How can a small protein grip a surface that mixes oily side chains, which tend to avoid water, with charged ones, which are costly to bury unpaired? That is the problem posed by this site on a FAS1-like dehydratase domain-containing protein from a Candidatus Lokiarchaeota archaeon. Every structure and binding outcome here is a computed prediction, with no affinity measurement behind it.

Target: MKMDPEEIKKNAEFLINRVSGMEIPGSVRFRCKYKHMVRFAKCFGIEDPKYVGPEESEIIACPAFANAFSAKLYVNMATISFEQDGKKRGFLLDYKKLLHAANEYDWEGCVKIKPGDVLTINGEIGNLWVNEKMRLFGEIFQTVKNQNGELVCKVKSIATIAPGGY

Starting minibinder, in which the swaps are made: RRRRYRVEVRFFTDDNGDPKAEVDVYDEDGDLLLSVTLNADGDALRVQLPDGVIVSIFVMEDDDGFVVATVVIVNKDGDVDQFNVFFQ

Here is the predicted structure of the unmutated complex.
């Protein structure tokens, strides 16, 4: 079913003006379990003992594990509402129209992730824009720290959604 | 032009109370390529399909009830598609 093109344009303008540069309220916590870290690494063909063991005290998370914990931010984002023309709405109307984010991870100055670590994730929206076909794009930034307040990862994601989904 | 896969994930609790994820992978034509059920406690599967496509699936549930299924599909040309489907 097609949404009215004028409604799509209005929603894009609202989101771009309202949420660009916004700090995402709250923090998300993620516990890094040994079992999950090892199985994640093995699933993607990693065999290096640094990531797969067998000694729990000697492994660190493989870099791709950030794909799993960074996804948890979207749960927090889904709880946020806005008022548009006197009506309540979230960031998206239809999450099924969301296409995958391209994630970039920055490890500079970061400590490694170890089994048992509890990560705290804070998010910020970057720029939002539309292309000529009214597909909406958004930058999402995450700062991830361990239980000691040490930086473990910074994430930049670009997500996109077809018209009708926002 | 890349092939576009469609991934559907259904999270459920089985009769024993164990959390599960049913992962269905479809090709661009809508044909089912793979259907598996994994435990949401850190189960993983890596499979090579007859046409050389590799599907890797990882499902986990954290202490807060957040569940994520990560599905990575590598076609025979080396193109990579990644899907993260989550529930709470």

## Variant 1

Problem: What do F58L and F66Y, on neighboring strands, do to the starting design?

Solution: The variant ranks worse and has no reliable pose. Binder Phe58 originally packs against target His36, Arg39 and Phe40, and binder Phe66 against target Ala71, Lys72 and Val75. Leucine's smaller surface or tyrosine's added hydroxyl could spoil that fit.

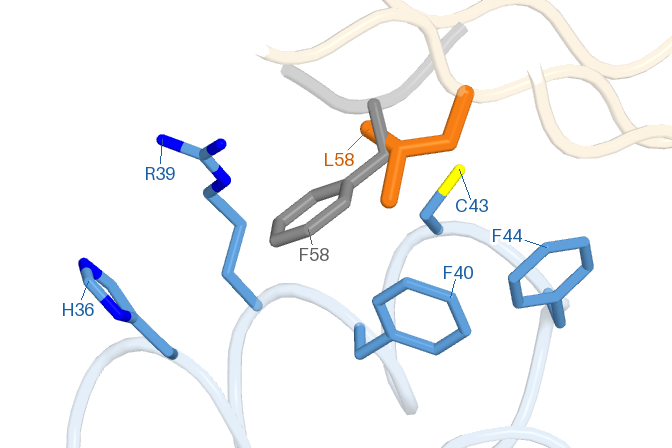
F58L near target His36, Arg39 and Phe40, with the old side chain gray, the new one orange and target residues blue. The close-ups each come from a single predicted structure, whose polar contacts are dashed; the text counts only contacts that most of the models share.

## Variant 2

Problem: How does the starting design fare with G42K and N84I?

Solution: It ranks better, and both swaps carry forward. Binder Ile84 rests against target Asn67, which asparagine only grazed, perhaps adding useful buried surface. Position 42 loses its backbone hydrogen bond to target Arg39, but binder Asp41 and Val59 each gain one. Asp41 also gives up its backbone bond to target Lys35.

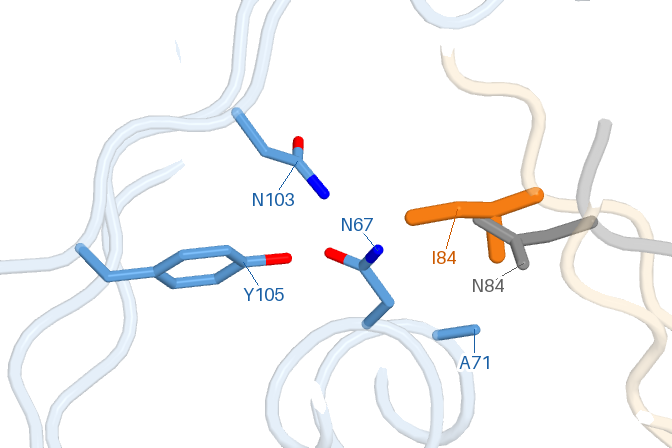
N84I with target Asn67 and Ala71.

## Variant 3

Problem: What happens when R3N and R46D replace two arginines?

Solution: The pair ranks far worse than the best design so far, with no dependable placement. Binder Arg3 only brushes the target, but Arg46 hydrogen-bonds to the backbone of target Cys43. Short, negative aspartate probably cannot substitute.

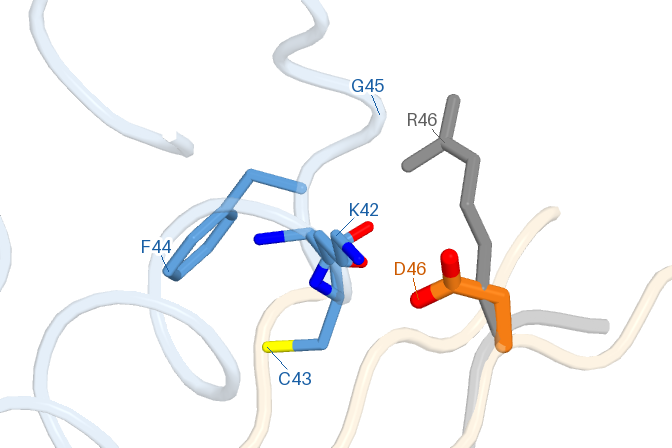
R46D, overlaid on the earlier pose, with target Cys43 and Phe44.

## Variant 4

Problem: And what about R46Y with E61R?

Solution: This variant ranks far worse, its pose uncertain. Tyrosine may be unable to reproduce binder Arg46's bond to target Cys43. Meanwhile, the charge reversal at binder position 61, which skims target His36, could be unwelcome beside a positive surface.

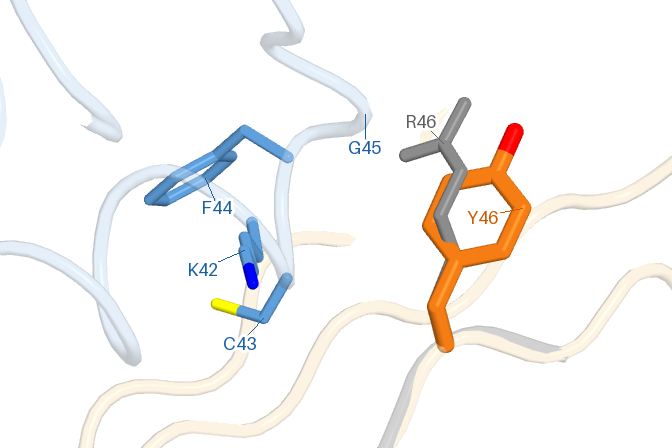
R46Y, overlaid on the earlier pose, with target Cys43 and Phe44.

## Variant 5

Problem: How do S56A and F58Y, on one strand, affect the ranking?

Solution: They rank far worse, and no convincing complex emerges. Alanine lacks the hydroxyl with which binder Ser56 bonds to the target's Cys43 backbone. Tyrosine adds one where binder Phe58 meets target Phe40, possibly burying it unpaired. The two effects cannot be separated here.

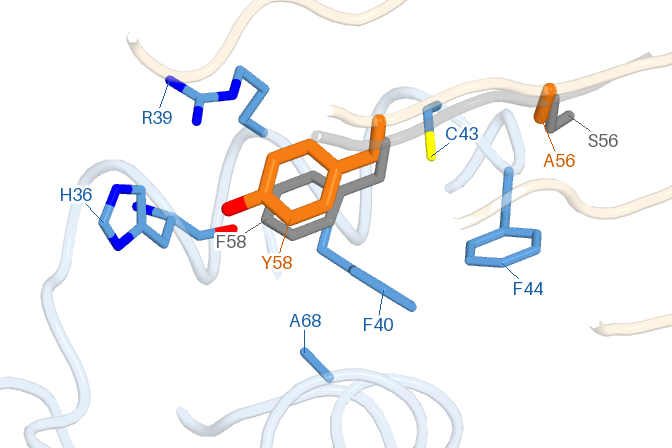
F58Y and S56A, overlaid on the earlier pose, with target Phe40, Cys43 and Phe44.

## Variant 6

Problem: Where do K42E and T70I leave the design?

Solution: It ranks better and becomes the best design so far. Binder Ile70 keeps threonine's contacts with target Phe40 and Asn67 and adds Phe44 and Ala68, plausibly filling an oily patch more fully. Binder Glu42, like the lysine, hardly touches target Arg39, though its negative charge may help.

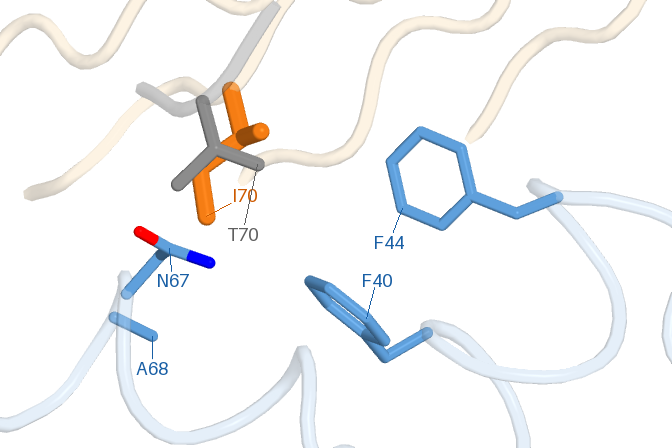
T70I with target Phe40, Phe44, Asn67 and Ala68.

## Variant 7

Problem: What follows from D43M in a loop and Q88S at the chain's end?

Solution: The result ranks worse. Binder Met43 stays marginal to target Arg39, while Ser88 settles against target Val75. Despite gains elsewhere, the salt bridges from binder Asp41 to target Lys35 and binder Asp63 to target Arg31 disappear, which may outweigh the new contacts.

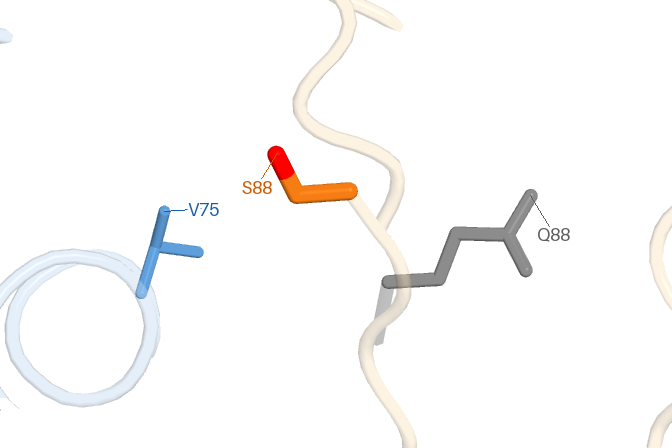
Q88S with target Val75.

## Variant 8

Problem: How does the binder respond to L45M and F66S?

Solution: It ranks far worse and cannot be placed with confidence. Binder Leu45 has little contact with the target, whereas Phe66 by now spans target Phe30, Ala71, Lys72 and Val75. Small, polar serine would likely leave that surface uncovered.

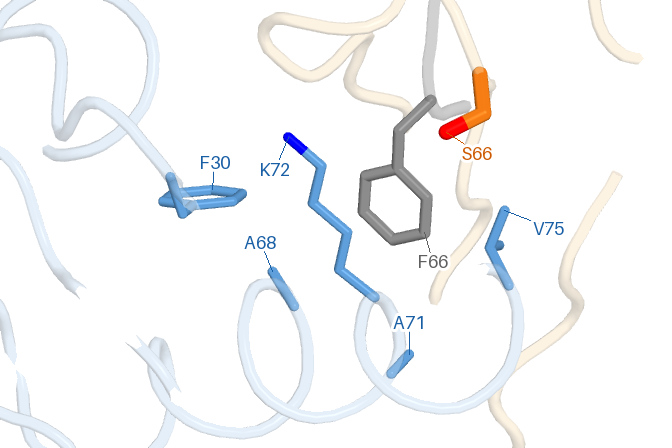
F66S, overlaid on the earlier pose, with target Phe30, Ala71, Lys72 and Val75.

## Variant 9

Problem: What comes of enlarging two valines with V72I and V85L?

Solution: This combination ranks worse. Binder Ile72 still meets target Phe44, but Leu85 loses valine's faint touch on target Asn67 and Ala71. Contacts along the last strand trade places, and binder Asp63 loses its salt bridge to target Arg31. No single cause stands out.

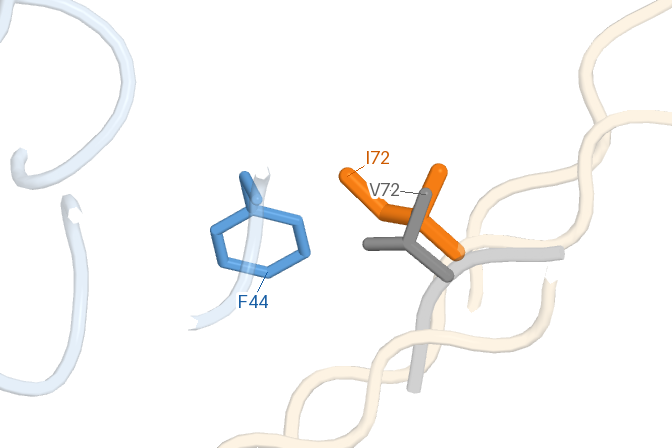
V72I with target Phe44.

## Variant 10

Problem: How do S56M and F87I compare with the best design so far?

Solution: They rank far worse, without a trustworthy pose. Methionine may crowd the space where binder Ser56 meets target Cys43 and Phe44. Isoleucine also removes the broad ring that binder Phe87 lays across target Ala71, Tyr74 and Val75.

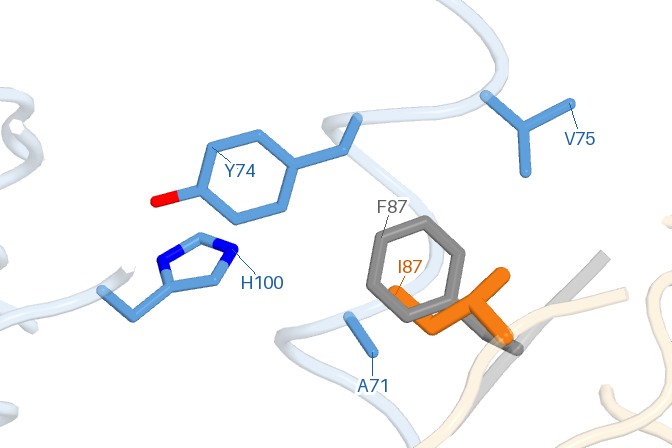
F87I, overlaid on the earlier pose, with target Ala71, Tyr74, Val75 and His100.

## Variant 11

Problem: What does S56A do when paired with V72L?

Solution: Together they rank better, and both are kept. Binder Ala56 gives up serine's hydrogen bond yet still nestles against target Cys43 and Phe44, while Leu72 maintains the contact with target Phe44. A snugger nonpolar fit may explain the gain. The bond appears dispensable, casting suspicion on F58Y in variant 5.

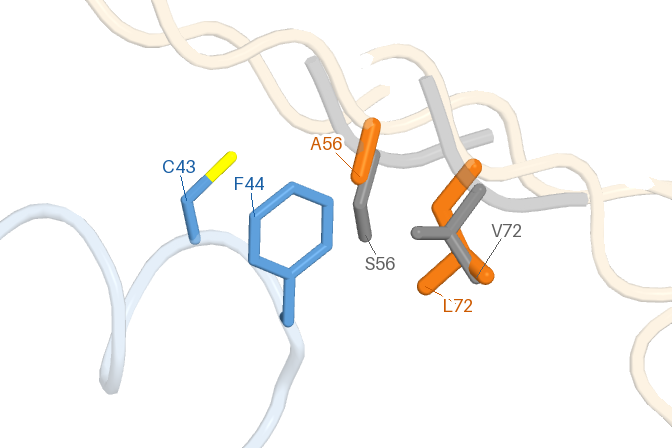
S56A and V72L with target Cys43 and Phe44.

## Variant 12

Problem: What is the effect of two loop swaps, A44S and D51N?

Solution: The variant ranks better, making it the best design so far. Binder Ser44 lies against target Arg39 and Cys43, as alanine did, and position 51 has no lasting target contact before or after. The contacts leave the improvement unexplained.

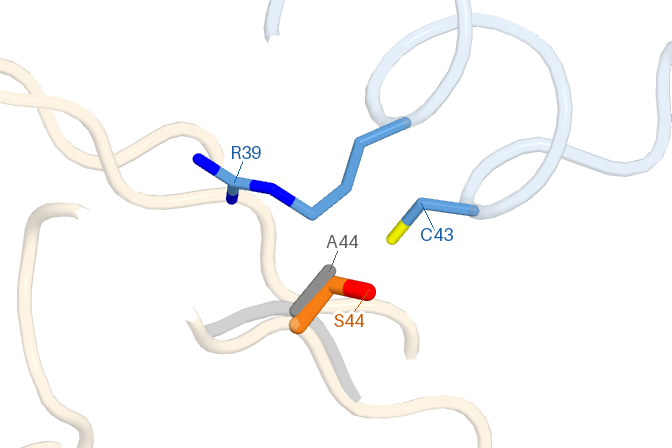
A44S with target Arg39 and Cys43.

## Variant 13

Problem: How does the design do with E42Q and I57H?

Solution: It ranks far worse, and its placement becomes doubtful. Binder Glu42 and Ile57 only graze target Arg39 and Cys43, respectively. Losing a negative charge or disturbing the strand with polar histidine might matter, but such light contacts settle nothing.

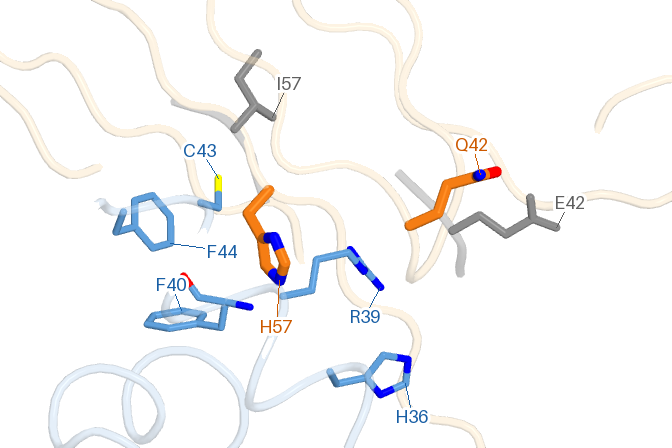
I57H and E42Q, overlaid on the earlier pose, with target Arg39 and Cys43.

## Variant 14

Problem: What results from combining D41K with F83A?

Solution: The combination ranks far worse. Binder Asp41 forms a salt bridge with target Lys35 and a backbone hydrogen bond with target Arg39; lysine keeps neither, plausibly because like charges repel. Binder Ala83 also scarcely reaches target Asn67, which the phenylalanine packed against.

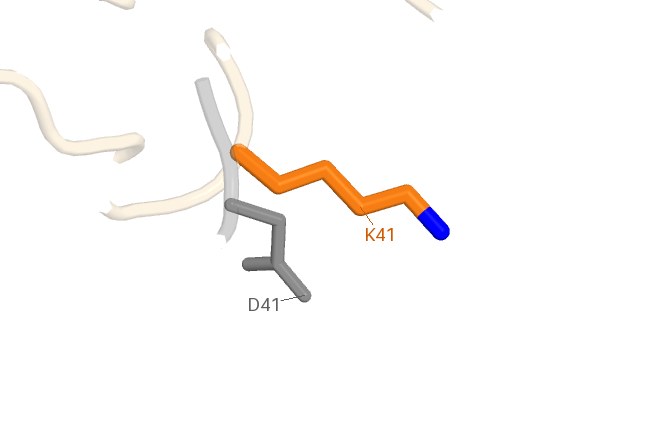
D41K, with the old binder overlaid on the new pose and no target residue near enough to draw.

## Variant 15

Problem: Where does a variant with E42F and D63E rank?

Solution: It ranks far worse, with no credible pose. Binder Asp63 pairs with target Arg31 and Lys33, and glutamate's extra length may misplace the same charge. Phenylalanine at binder position 42 also trades an acid for an oily ring near target Arg39.

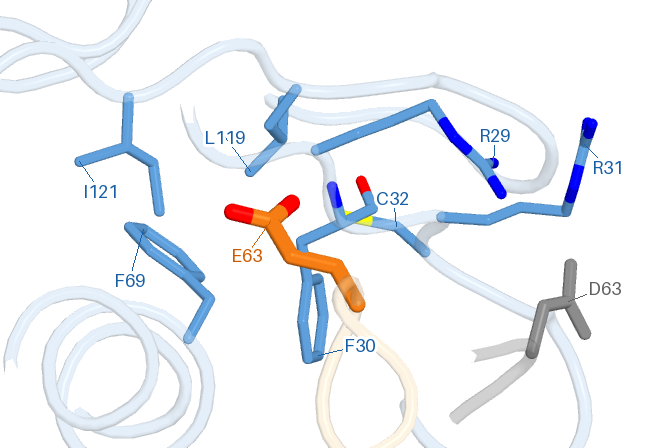
D63E, overlaid on the earlier pose, with target Arg29, Phe30 and Arg31.

## Variant 16

Problem: What changes with A56I and D64Q?

Solution: The design ranks far worse, and the binder shifts. Its Ile56 still contacts target Cys43 and Phe44, but the added bulk may displace the strand, whose Val59 loses its bond to target Arg39. Binder Asp62 and the now neutral Gln64 both lose salt bridges to target Lys72, although binder Asp63 gains one.

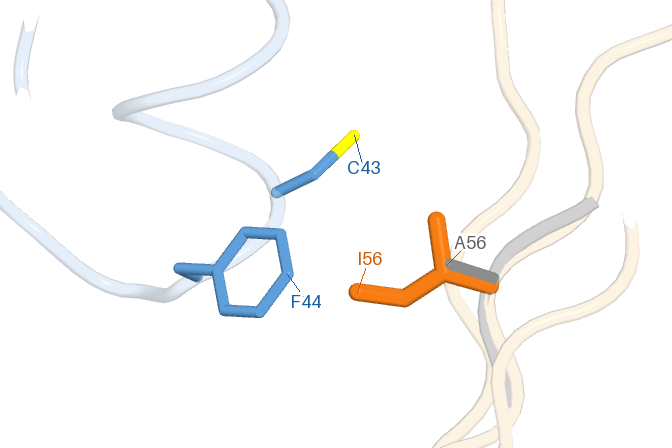
A56I with target Cys43 and Phe44, the old binder overlaid on the new pose.

## Variant 17

Problem: How do F58A and E61K fare?

Solution: They rank far worse and yield no reliable complex. Alanine probably leaves a gap where binder Phe58 covers target Arg39, Phe40 and Phe44. Lysine at binder position 61 also reverses a charge near target His36.

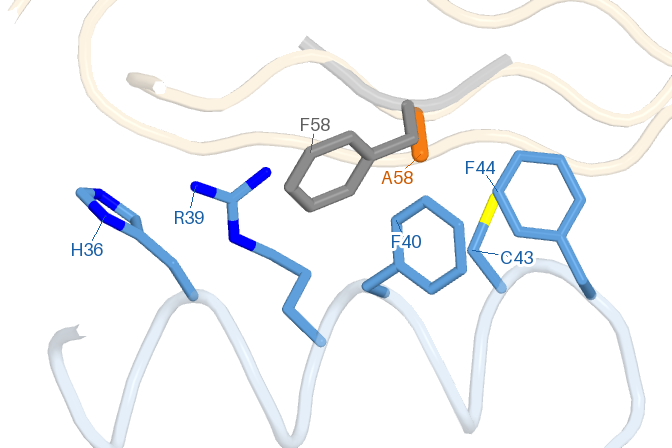
F58A, overlaid on the earlier pose, with target Arg39, Phe40 and Phe44.

## What this target wants

Variant 12 is the overall best, ranking far better than the start with a confidently predicted interface. It carries G42E, A44S, D51N, S56A, T70I, V72L and N84I.

Final sequence: RRRRYRVEVRFFTDDNGDPKAEVDVYDEDGDLLLSVTLNADEDSLRVQLPNGVIVAIFVMEDDDGFVVAIVLIVNKDGDVDQFIVFFQ

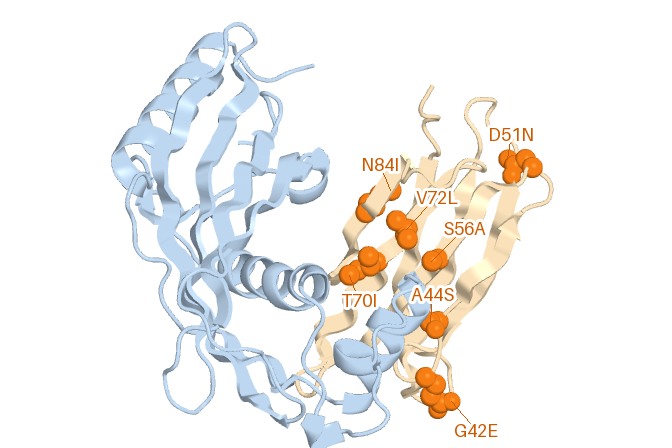
The final complex, with the target pale blue, the binder pale orange and side chains changed from the start as orange spheres.

The predictions favor a nonpolar center edged with acids. Binder Phe58, Ile70, Leu72 and a small Ala56 cover the patch around target Phe40, Cys43 and Phe44, while binder Phe66 and Phe87 lay rings against target Ala71 and Val75. At the rim, binder Asp41 pairs with target Lys35, Asp63 with target Arg31 and Lys33, and Asp62 and Asp64 with target Lys72. Binder Arg46 bonds to the target's Cys43 backbone.

The predictions disfavor shrinking those phenylalanines or turning Phe58 or Phe66 into tyrosine, adding bulk at position 56, replacing Arg46, and altering the salt-bridging aspartates. Because every variant carries two swaps, these preferences remain inferences about individual positions.